The target is the sulfur carrier subunit of molybdopterin synthase. Its binding site spans strands and adjoining loops, where hydrophobic side chains lie among charged ones.

Target sequence: MKILLFGIAKDIAGAPVIQVDAPVAKVAALKEHLYQQYPRLRELKSCMIAVNKVYATDDAALQPDDEIAVIPPVSGG

Starting nanobody: QLQLVESGGGLVQAGGSMRLSCAASRNIWLDLVGWHRQAPGKQRELVAKIDVGEIDYADSVKGRFTISRDNTKNTVYLQMNSLKVEDTAVYYCAAENLLRGGVYWGQGTQVTVSS

The two are predicted to dock like this:
Amino acid sequence: MKILLFGIAKDIAGAPVIQVDAPVAKVAALKEHLYQQYPRLRELKSCMIAVNKVYATDDAALQPDDEIAVIPPVSGG
Amino acid sequence: QLQLVESGGGLVQAGGSMRLSCAASRNIWLDLVGWHRQAPGKQRELVAKIDVGEIDYADSVKGRFTISRDNTKNTVYLQMNSLKVEDTAVYYCAAENLLRGGVYWGQGTQVTVSS
């Protein structure tokens, strides 16, 4: 599955889009896979996942054709 | 698939202000949306871009232009202040879906800044 990354998450991964080939069934599993591959993501205050343009909880199921994005913390205003 | 319609252009005196709108035919929250401009005889250049994580400006407009969006209206704005004659151009809205590829362009709106 392809993962769209923004802001500091994009900078940490070094690309705006990455490929995750591991079988991840839920958002929580995706997050743990991403943290193992990109340890600096674990250091962010928040790491929100959007699925099909809606913020998703850790329990949300993932489908192969879902549009998935990593939304980093919004920098301070 | 995606249609973009720019509006808000026209004639304005130097030092004036103008707001451009880019209305999209669908939700563009996760797209990379940019304003570009092309003056006569010049290459099209990026002016400002916005996504969920960041906003960037060309050096020539920094501090004078502000990009923003209203996701409830599927619309991206460019507020242009302290306009200069060199800002005269056709302004284009573009949206890129980074997951599926492809860049969609509007037809452009003319901005003319007179001295």
């Amino acid at each position: 599955m392809k993962i769209l990354l923004f802001g500091i998450a994009k900078d940490i991964a070094g690309a705006p889009v990455i490929q995750v080939d591991a079988p991840v069934a839920k958002v929580a599993a995706l997050k743990e896979h991403l943290y193992q591959q990109y340890p600096r993501l674990r250091e962010l205050k928040s790491c929100m996942i959007a699925v099909n343009k809606v913020y998703a909880t850790d329990d949300a199921a993932l489908q192969p054709d879902d549009e998935i994005a990593v939304i980093p913390p919004v920098s301070g205003g | 698939q995606l249609q973009l319609v720019e509006s808000g252009g026209g004639l304005v005196q130097a030092g004036g202000s103008m707001r451009l709108s880019c209305a999209a035919s669908r939700n563009i929250w996760l797209d990379l949306v940019g304003w570009h401009r092309q003056a006569p005889g010049k290459q099209r250049e990026l002016v400002a871009k916005i996504d969920v994580g960041e906003i960037d400006y060309a050096d020539s407009v920094k501090g004078r232009f502000t990009i923003s969006r209203d996701n409830t209206k599927n619309t991206v704005y460019l507020q242009m202040n302290s306009l200069k004659v060199e800002d005269t151009a056709v302004y284009y809205c573009a949206a890129e879906n980074l997951l599926r590829g492809g860049v969609y362009w509007g037809q452009g709106t003319q901005v003319t800044v007179s001295s």

Each chain is numbered sequentially, without antibody numbering. All mutations fall in the nanobody's binding loops, CDR1 to CDR3, and each mutant is compared with the template, the best design so far. The structures are models, so every effect on binding is a prediction rather than a measurement.

Problem: What does Asn27Asp do in CDR1?

Solution: It is expected to hurt. Asn27 rests against target Lys53 and makes a backbone hydrogen bond with it. An acid might seem to suit lysine, but the mutant cannot be placed reliably, leaving the cause unclear.

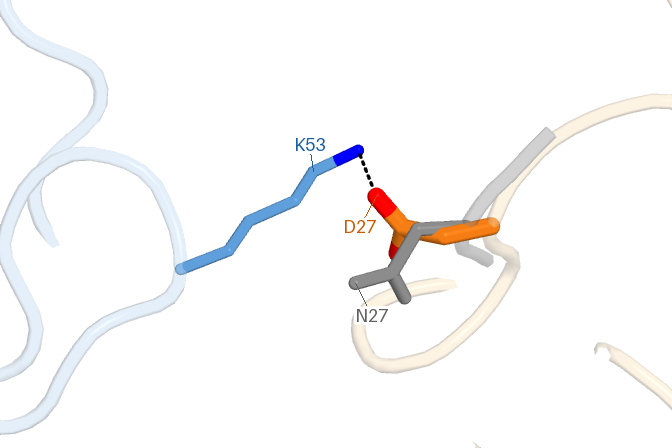
Asn27Asp beside target Lys53, with the old side chain gray, the new one orange and the target blue. Throughout, dashed lines are the polar contacts of just the one model drawn; the description keeps to bonds found in a majority of the models.

Problem: How does Asn27Tyr + Leu99Lys fare?

Solution: Computed binding goes down sharply, with no dependable pose. In CDR3, Leu99 nestles among target Lys2, Leu4, Val17 and Glu67. Lysine may suit that partly greasy patch poorly, and tyrosine may crowd target Lys53.

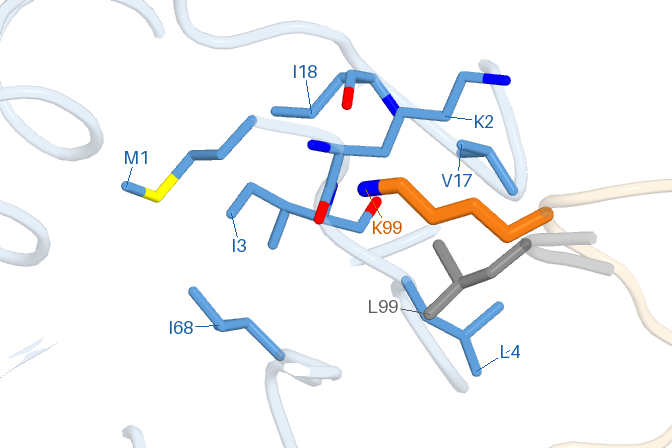
Leu99Lys overlaid on the template's pose, near target Lys2, Leu4 and Val17.

Problem: What about Leu30His + Leu98Phe, in CDR1 and CDR3?

Solution: This mutant is far less likely to bind, by the model. Leu30 meets target Phe6, Lys53 and Ala69, while Leu98 touches target Leu4. The new arrangement is uncertain, but histidine's polarity or phenylalanine's bulk could spoil that fit.

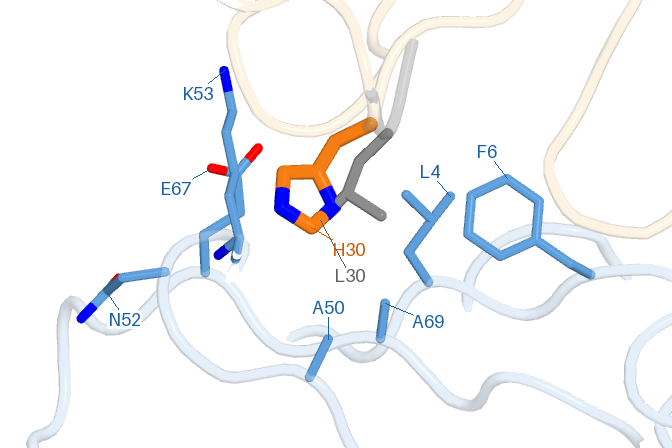
Leu30His overlaid on the template's pose, near target Phe6, Lys53 and Ala69.

Problem: What follows from Glu54Leu + Leu99Val?

Solution: The pair is predicted to diminish binding, and no clear pose emerges. Leucine cannot keep the salt bridge from CDR2's Glu54 to target Lys10, and valine has less reach than Leu99. Either could be responsible.

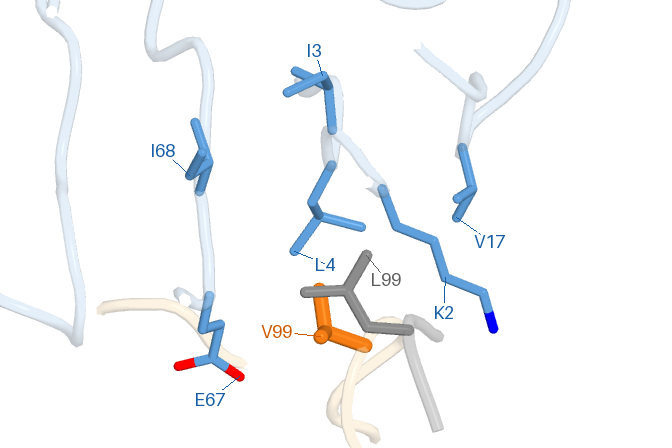
Leu99Val near target Lys2, Leu4, Val17 and Glu67.

Problem: How does Asn27Ser + Leu98His compare?

Solution: Computed binding goes down. Serine may offer target Lys53 less surface, and histidine is a more polar neighbor for target Leu4, though the geometry is too uncertain to confirm either idea.

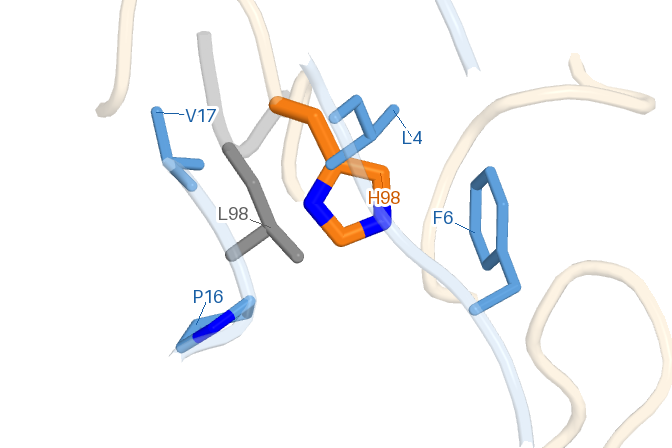
Leu98His overlaid on the template's pose, near target Leu4, Phe6 and Pro16.

Problem: What happens with Gly53Val + Leu98Thr?

Solution: The pair is predicted to boost binding and becomes the template. In CDR2, Gly53 only grazes target Phe6 and Gly7, whereas valine settles against target Phe6, Pro72 and Val74. Thr98 retains the contact with target Leu4 and adds target Pro16. Added hydrophobic packing is a plausible cause, but neither mutation is tested alone.

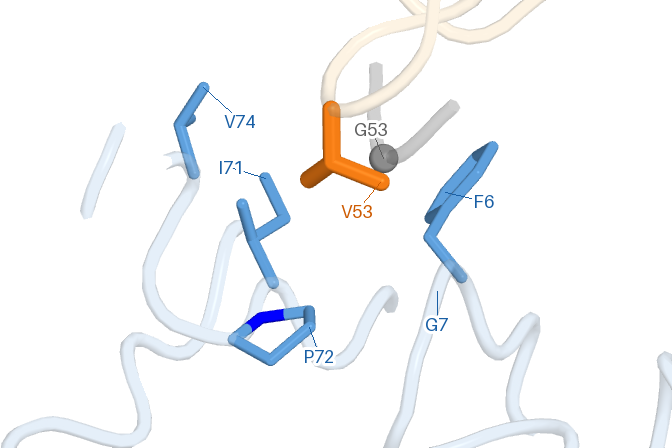
Gly53Val near target Phe6, Pro72 and Val74.

Problem: What does Asp51Glu + Leu99Pro do?

Solution: It is expected to hurt badly, and the nanobody finds no convincing placement. Lengthening CDR2's Asp51 may disturb its contact with target Phe6. Proline may bend CDR3 where Leu99 meets target Lys2, Val17 and Glu67.

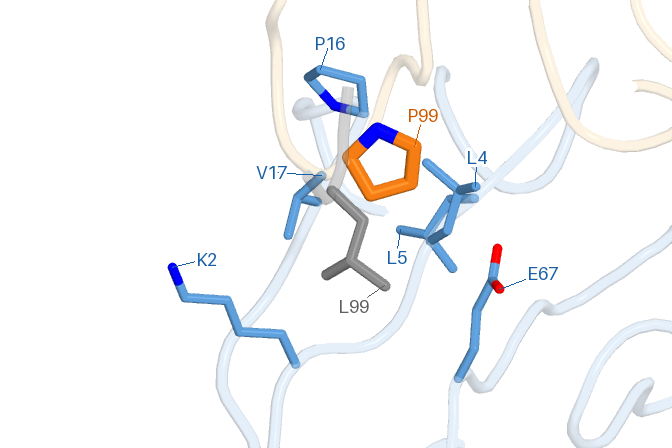
Leu99Pro overlaid on the template's pose, near target Lys2, Val17 and Glu67.

Problem: What is the effect of Asp51Asn?

Solution: The mutant is less likely to bind, by the model. The acid and its neutral amide both lie against target Phe6, so the contacts do not explain the drop.

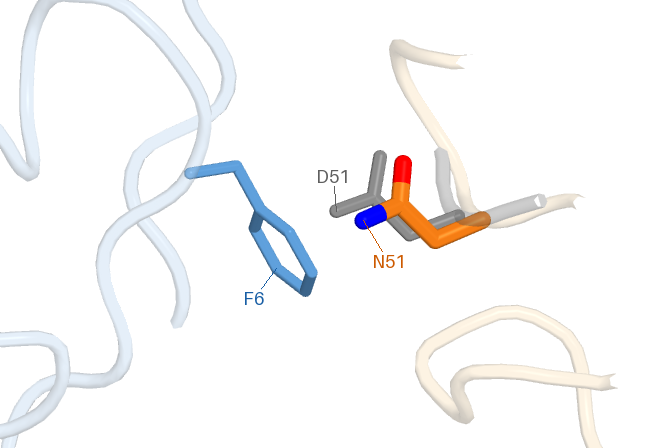
Asp51Asn beside target Phe6.

Problem: And Asp51Asn + Asn97Asp?

Solution: Computed binding goes up, and both mutations enter the template. Asn51 still touches target Phe6. In CDR3, Asn97 brushes target Glu67; Asp97 has no lasting target contact, but the binder's Arg100 now leans on that glutamate. Since Asp51Asn alone is unfavorable, Asn97Asp appears to supply the gain in this pairing, perhaps by positioning Arg100.

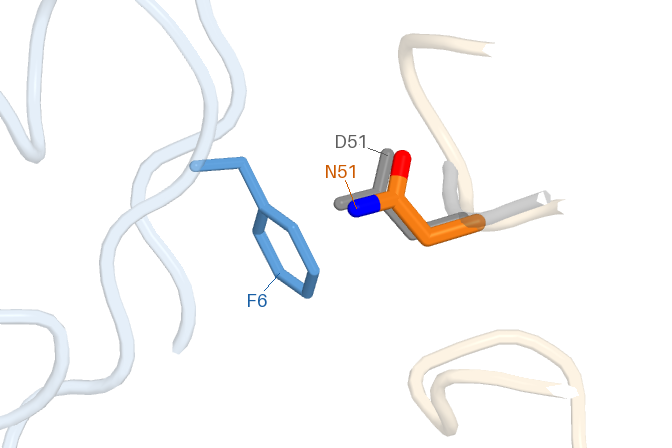
Asp51Asn next to target Phe6.

Problem: How does Asn51Phe + Thr98Trp fare?

Solution: It is predicted to diminish binding greatly. Large rings replace compact side chains, at position 51 against target Phe6 and at 98 against target Leu4 and Pro16. Crowding is plausible, although no trustworthy pose shows it.

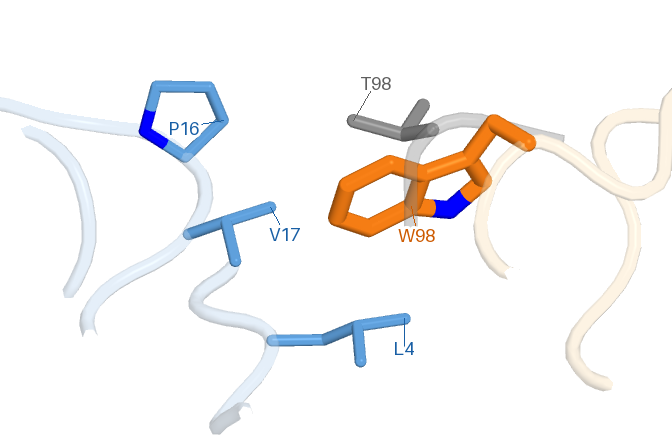
Thr98Trp near target Leu4, Pro16 and Val17.

Problem: What comes of Leu99Gly?

Solution: Computed binding goes down steeply. Leucine's packing against target Lys2, Val17 and Glu67 gives way to glancing contact with target Lys2 and Leu4. Elsewhere, Asn51 loses target Phe6, Thr98 loses target Pro16 and Arg100 loses target Glu67, suggesting that Leu99 anchors the wider interface.

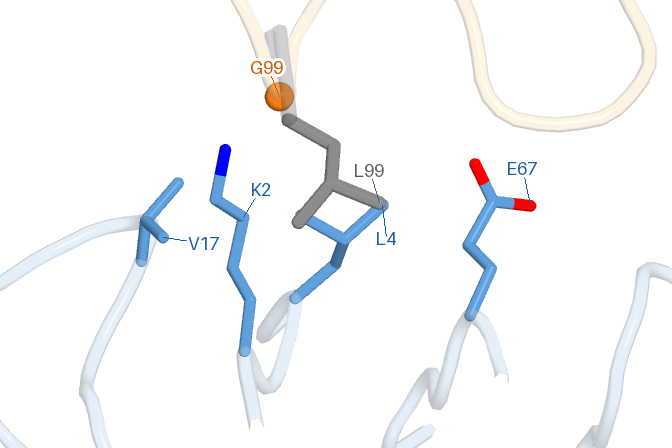
Leu99Gly near target Lys2, Leu4, Val17 and Glu67.

Problem: What does Leu32Asp do in CDR1?

Solution: It is expected to help and joins the template. Neither side chain steadily touches the target, and the binder's Arg100 loses its packing against target Glu67. The contacts leave the gain unexplained; an effect on loop shape is one possibility.

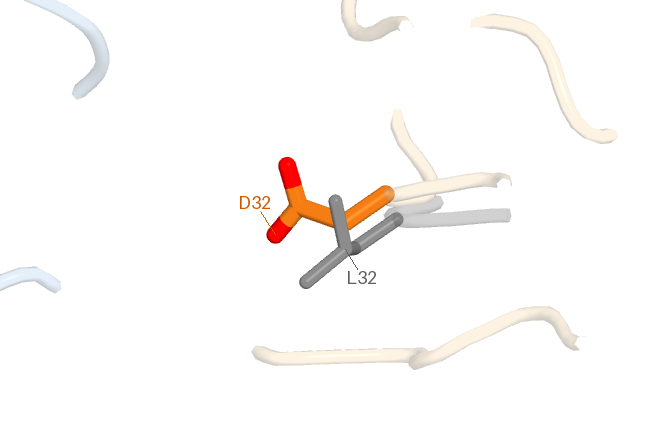
Leu32Asp, with no target residue close enough to draw.

Problem: What about Trp29Ser + Asn51Tyr?

Solution: The mutant is much less likely to bind, by the model, and its placement is unresolved. Serine removes the broad CDR1 ring that covers target Ala50, Lys53, Tyr55 and Ile71, while tyrosine may crowd target Phe6.

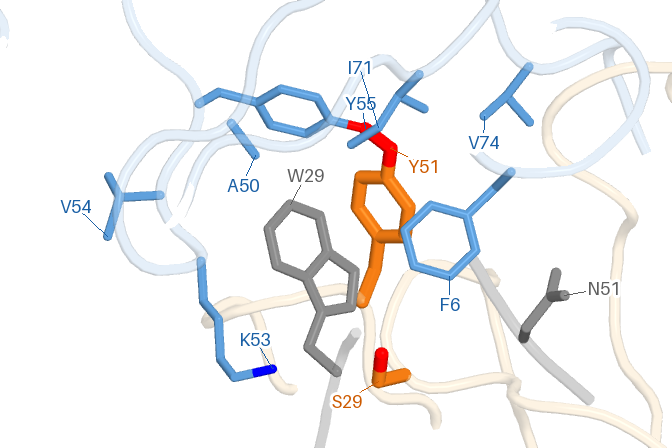
Trp29Ser + Asn51Tyr near target Phe6, Ala50, Lys53, Tyr55 and Ile71.

Problem: How does Trp29Tyr + Val52Leu compare?

Solution: It is expected to hurt severely, with no reliable pose. Tyrosine is aromatic but smaller than Trp29, and leucine is longer than CDR2's Val52, which fits against target Phe6 and Ile71. Shape may matter as much as chemical class.

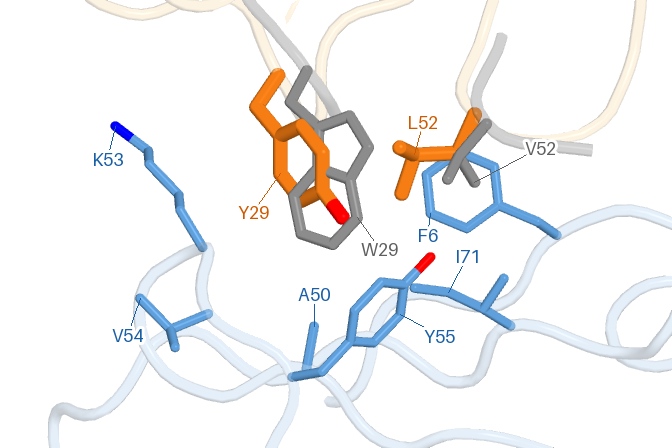
Trp29Tyr + Val52Leu near target Phe6, Tyr55 and Ile71.

Problem: What happens with Val53Leu + Glu54Tyr?

Solution: Computed binding goes far down. Leu53 keeps target Phe6 and Pro72 but loses target Val74. Glu54 only skims target Gly7 in this template, and tyrosine finds no stable partner. Poorer fit or the lost charge could contribute.

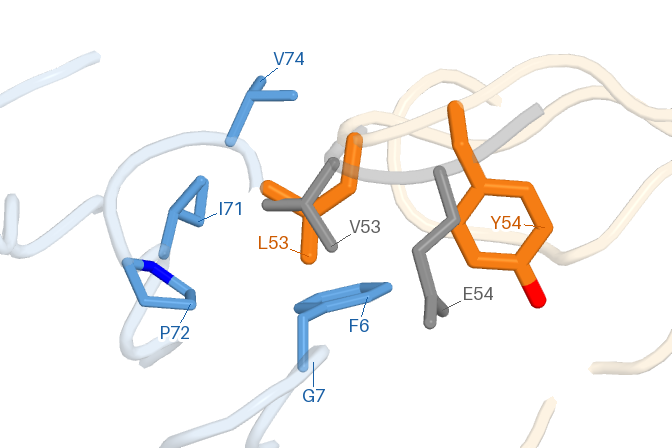
Val53Leu + Glu54Tyr near target Phe6, Gly7, Pro72 and Val74.

Problem: What follows from Arg26Tyr + Val52Leu?

Solution: The pair is predicted to diminish binding strongly. It removes a positive CDR1 charge near target Lys53, which might ease repulsion, yet no credible pose results. Both mutants carrying Val52Leu fare poorly, hinting at crowding by target Phe6 and Ile71, but neither isolates it.

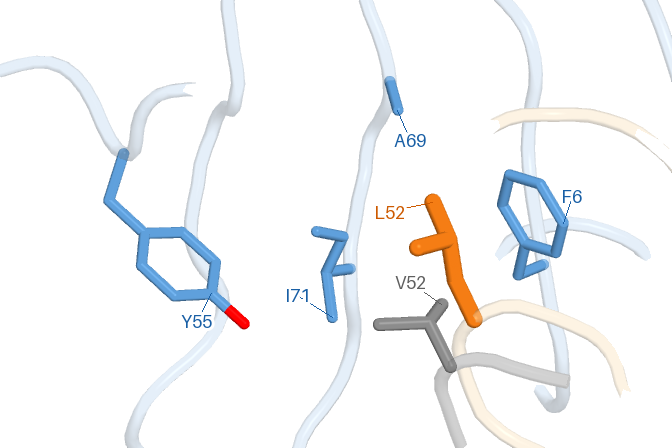
Val52Leu near target Phe6, Tyr55, Ala69 and Ile71.

Problem: What is the effect of Asn51Leu + Val53Asp?

Solution: It is expected to hurt greatly. The pose is uncertain, but aspartate would bring charge to the nonpolar patch of target Phe6, Pro72 and Val74. Leu51 may also fit poorly beside target Phe6.

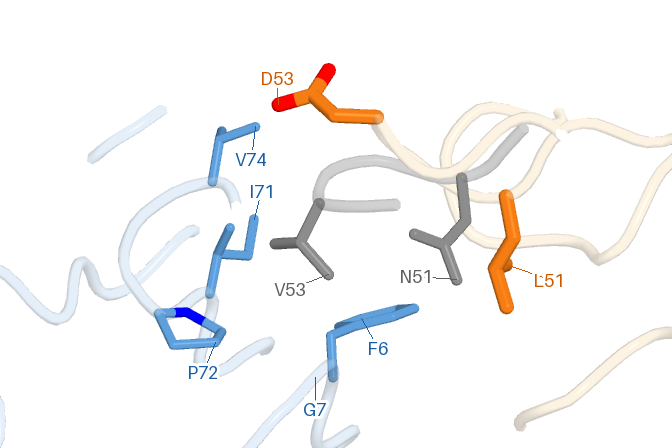
Asn51Leu + Val53Asp near target Phe6, Pro72 and Val74.

Problem: How does Asn51Leu + Val53Gly fare?

Solution: This mutant is far less likely to bind, by the model, and cannot be positioned with confidence. Glycine gives up valine's packing against target Phe6, Pro72 and Val74, though Asn51Leu may share the blame.

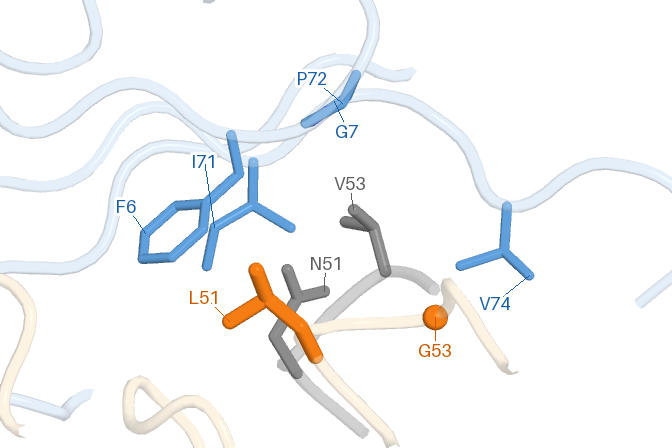
Asn51Leu + Val53Gly near target Phe6, Pro72 and Val74.

The best design carries Leu32Asp + Asp51Asn + Gly53Val + Asn97Asp + Leu98Thr. Its predicted binding is far better than that of the starting nanobody, and its interface is modeled with moderate confidence.

Final sequence: QLQLVESGGGLVQAGGSMRLSCAASRNIWLDDVGWHRQAPGKQRELVAKINVVEIDYADSVKGRFTISRDNTKNTVYLQMNSLKVEDTAVYYCAAEDTLRGGVYWGQGTQVTVSS

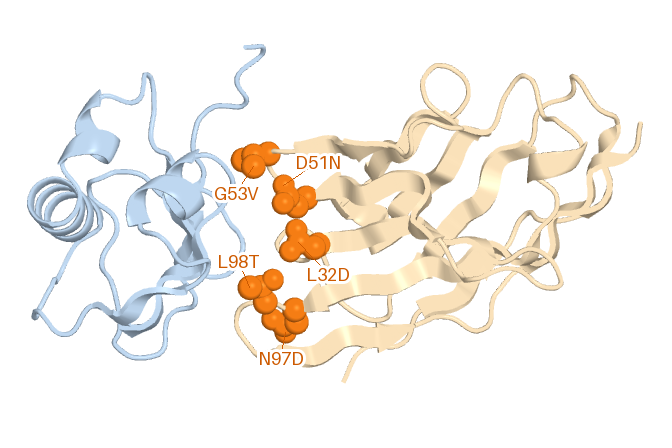
The final complex, with the target pale blue, the binder pale orange and side chains that differ from the start as orange spheres.

The predictions favor a binder that covers the target's hydrophobic surface with closely fitting side chains. In CDR1, that means the broad ring of Trp29 over target Ala50, Lys53, Tyr55 and Ile71, aliphatic Leu30 against target Phe6, and Asn27 with its backbone hydrogen bond to target Lys53. In CDR2, compact Asn51, Val52 and Val53 gather around target Phe6, with Val53 reaching target Pro72 and Val74. In CDR3, small Thr98 meets target Leu4 and Pro16, Leu99 appears to be a hydrophobic anchor, and Arg100 forms a salt bridge with target Glu67 in the final model.

Aspartates at binder positions 32 and 97 are favored without steady target contact, and Asn51 is favored only alongside Asp97. The predictions argue against stripping the side chain from Leu99 or making Asn27 acidic. On the weaker evidence of paired mutations, they also discourage shrinking Trp29, placing rings at binder positions 30, 51 or 98, lengthening Val52 or Val53, and putting aspartate or glycine at position 53.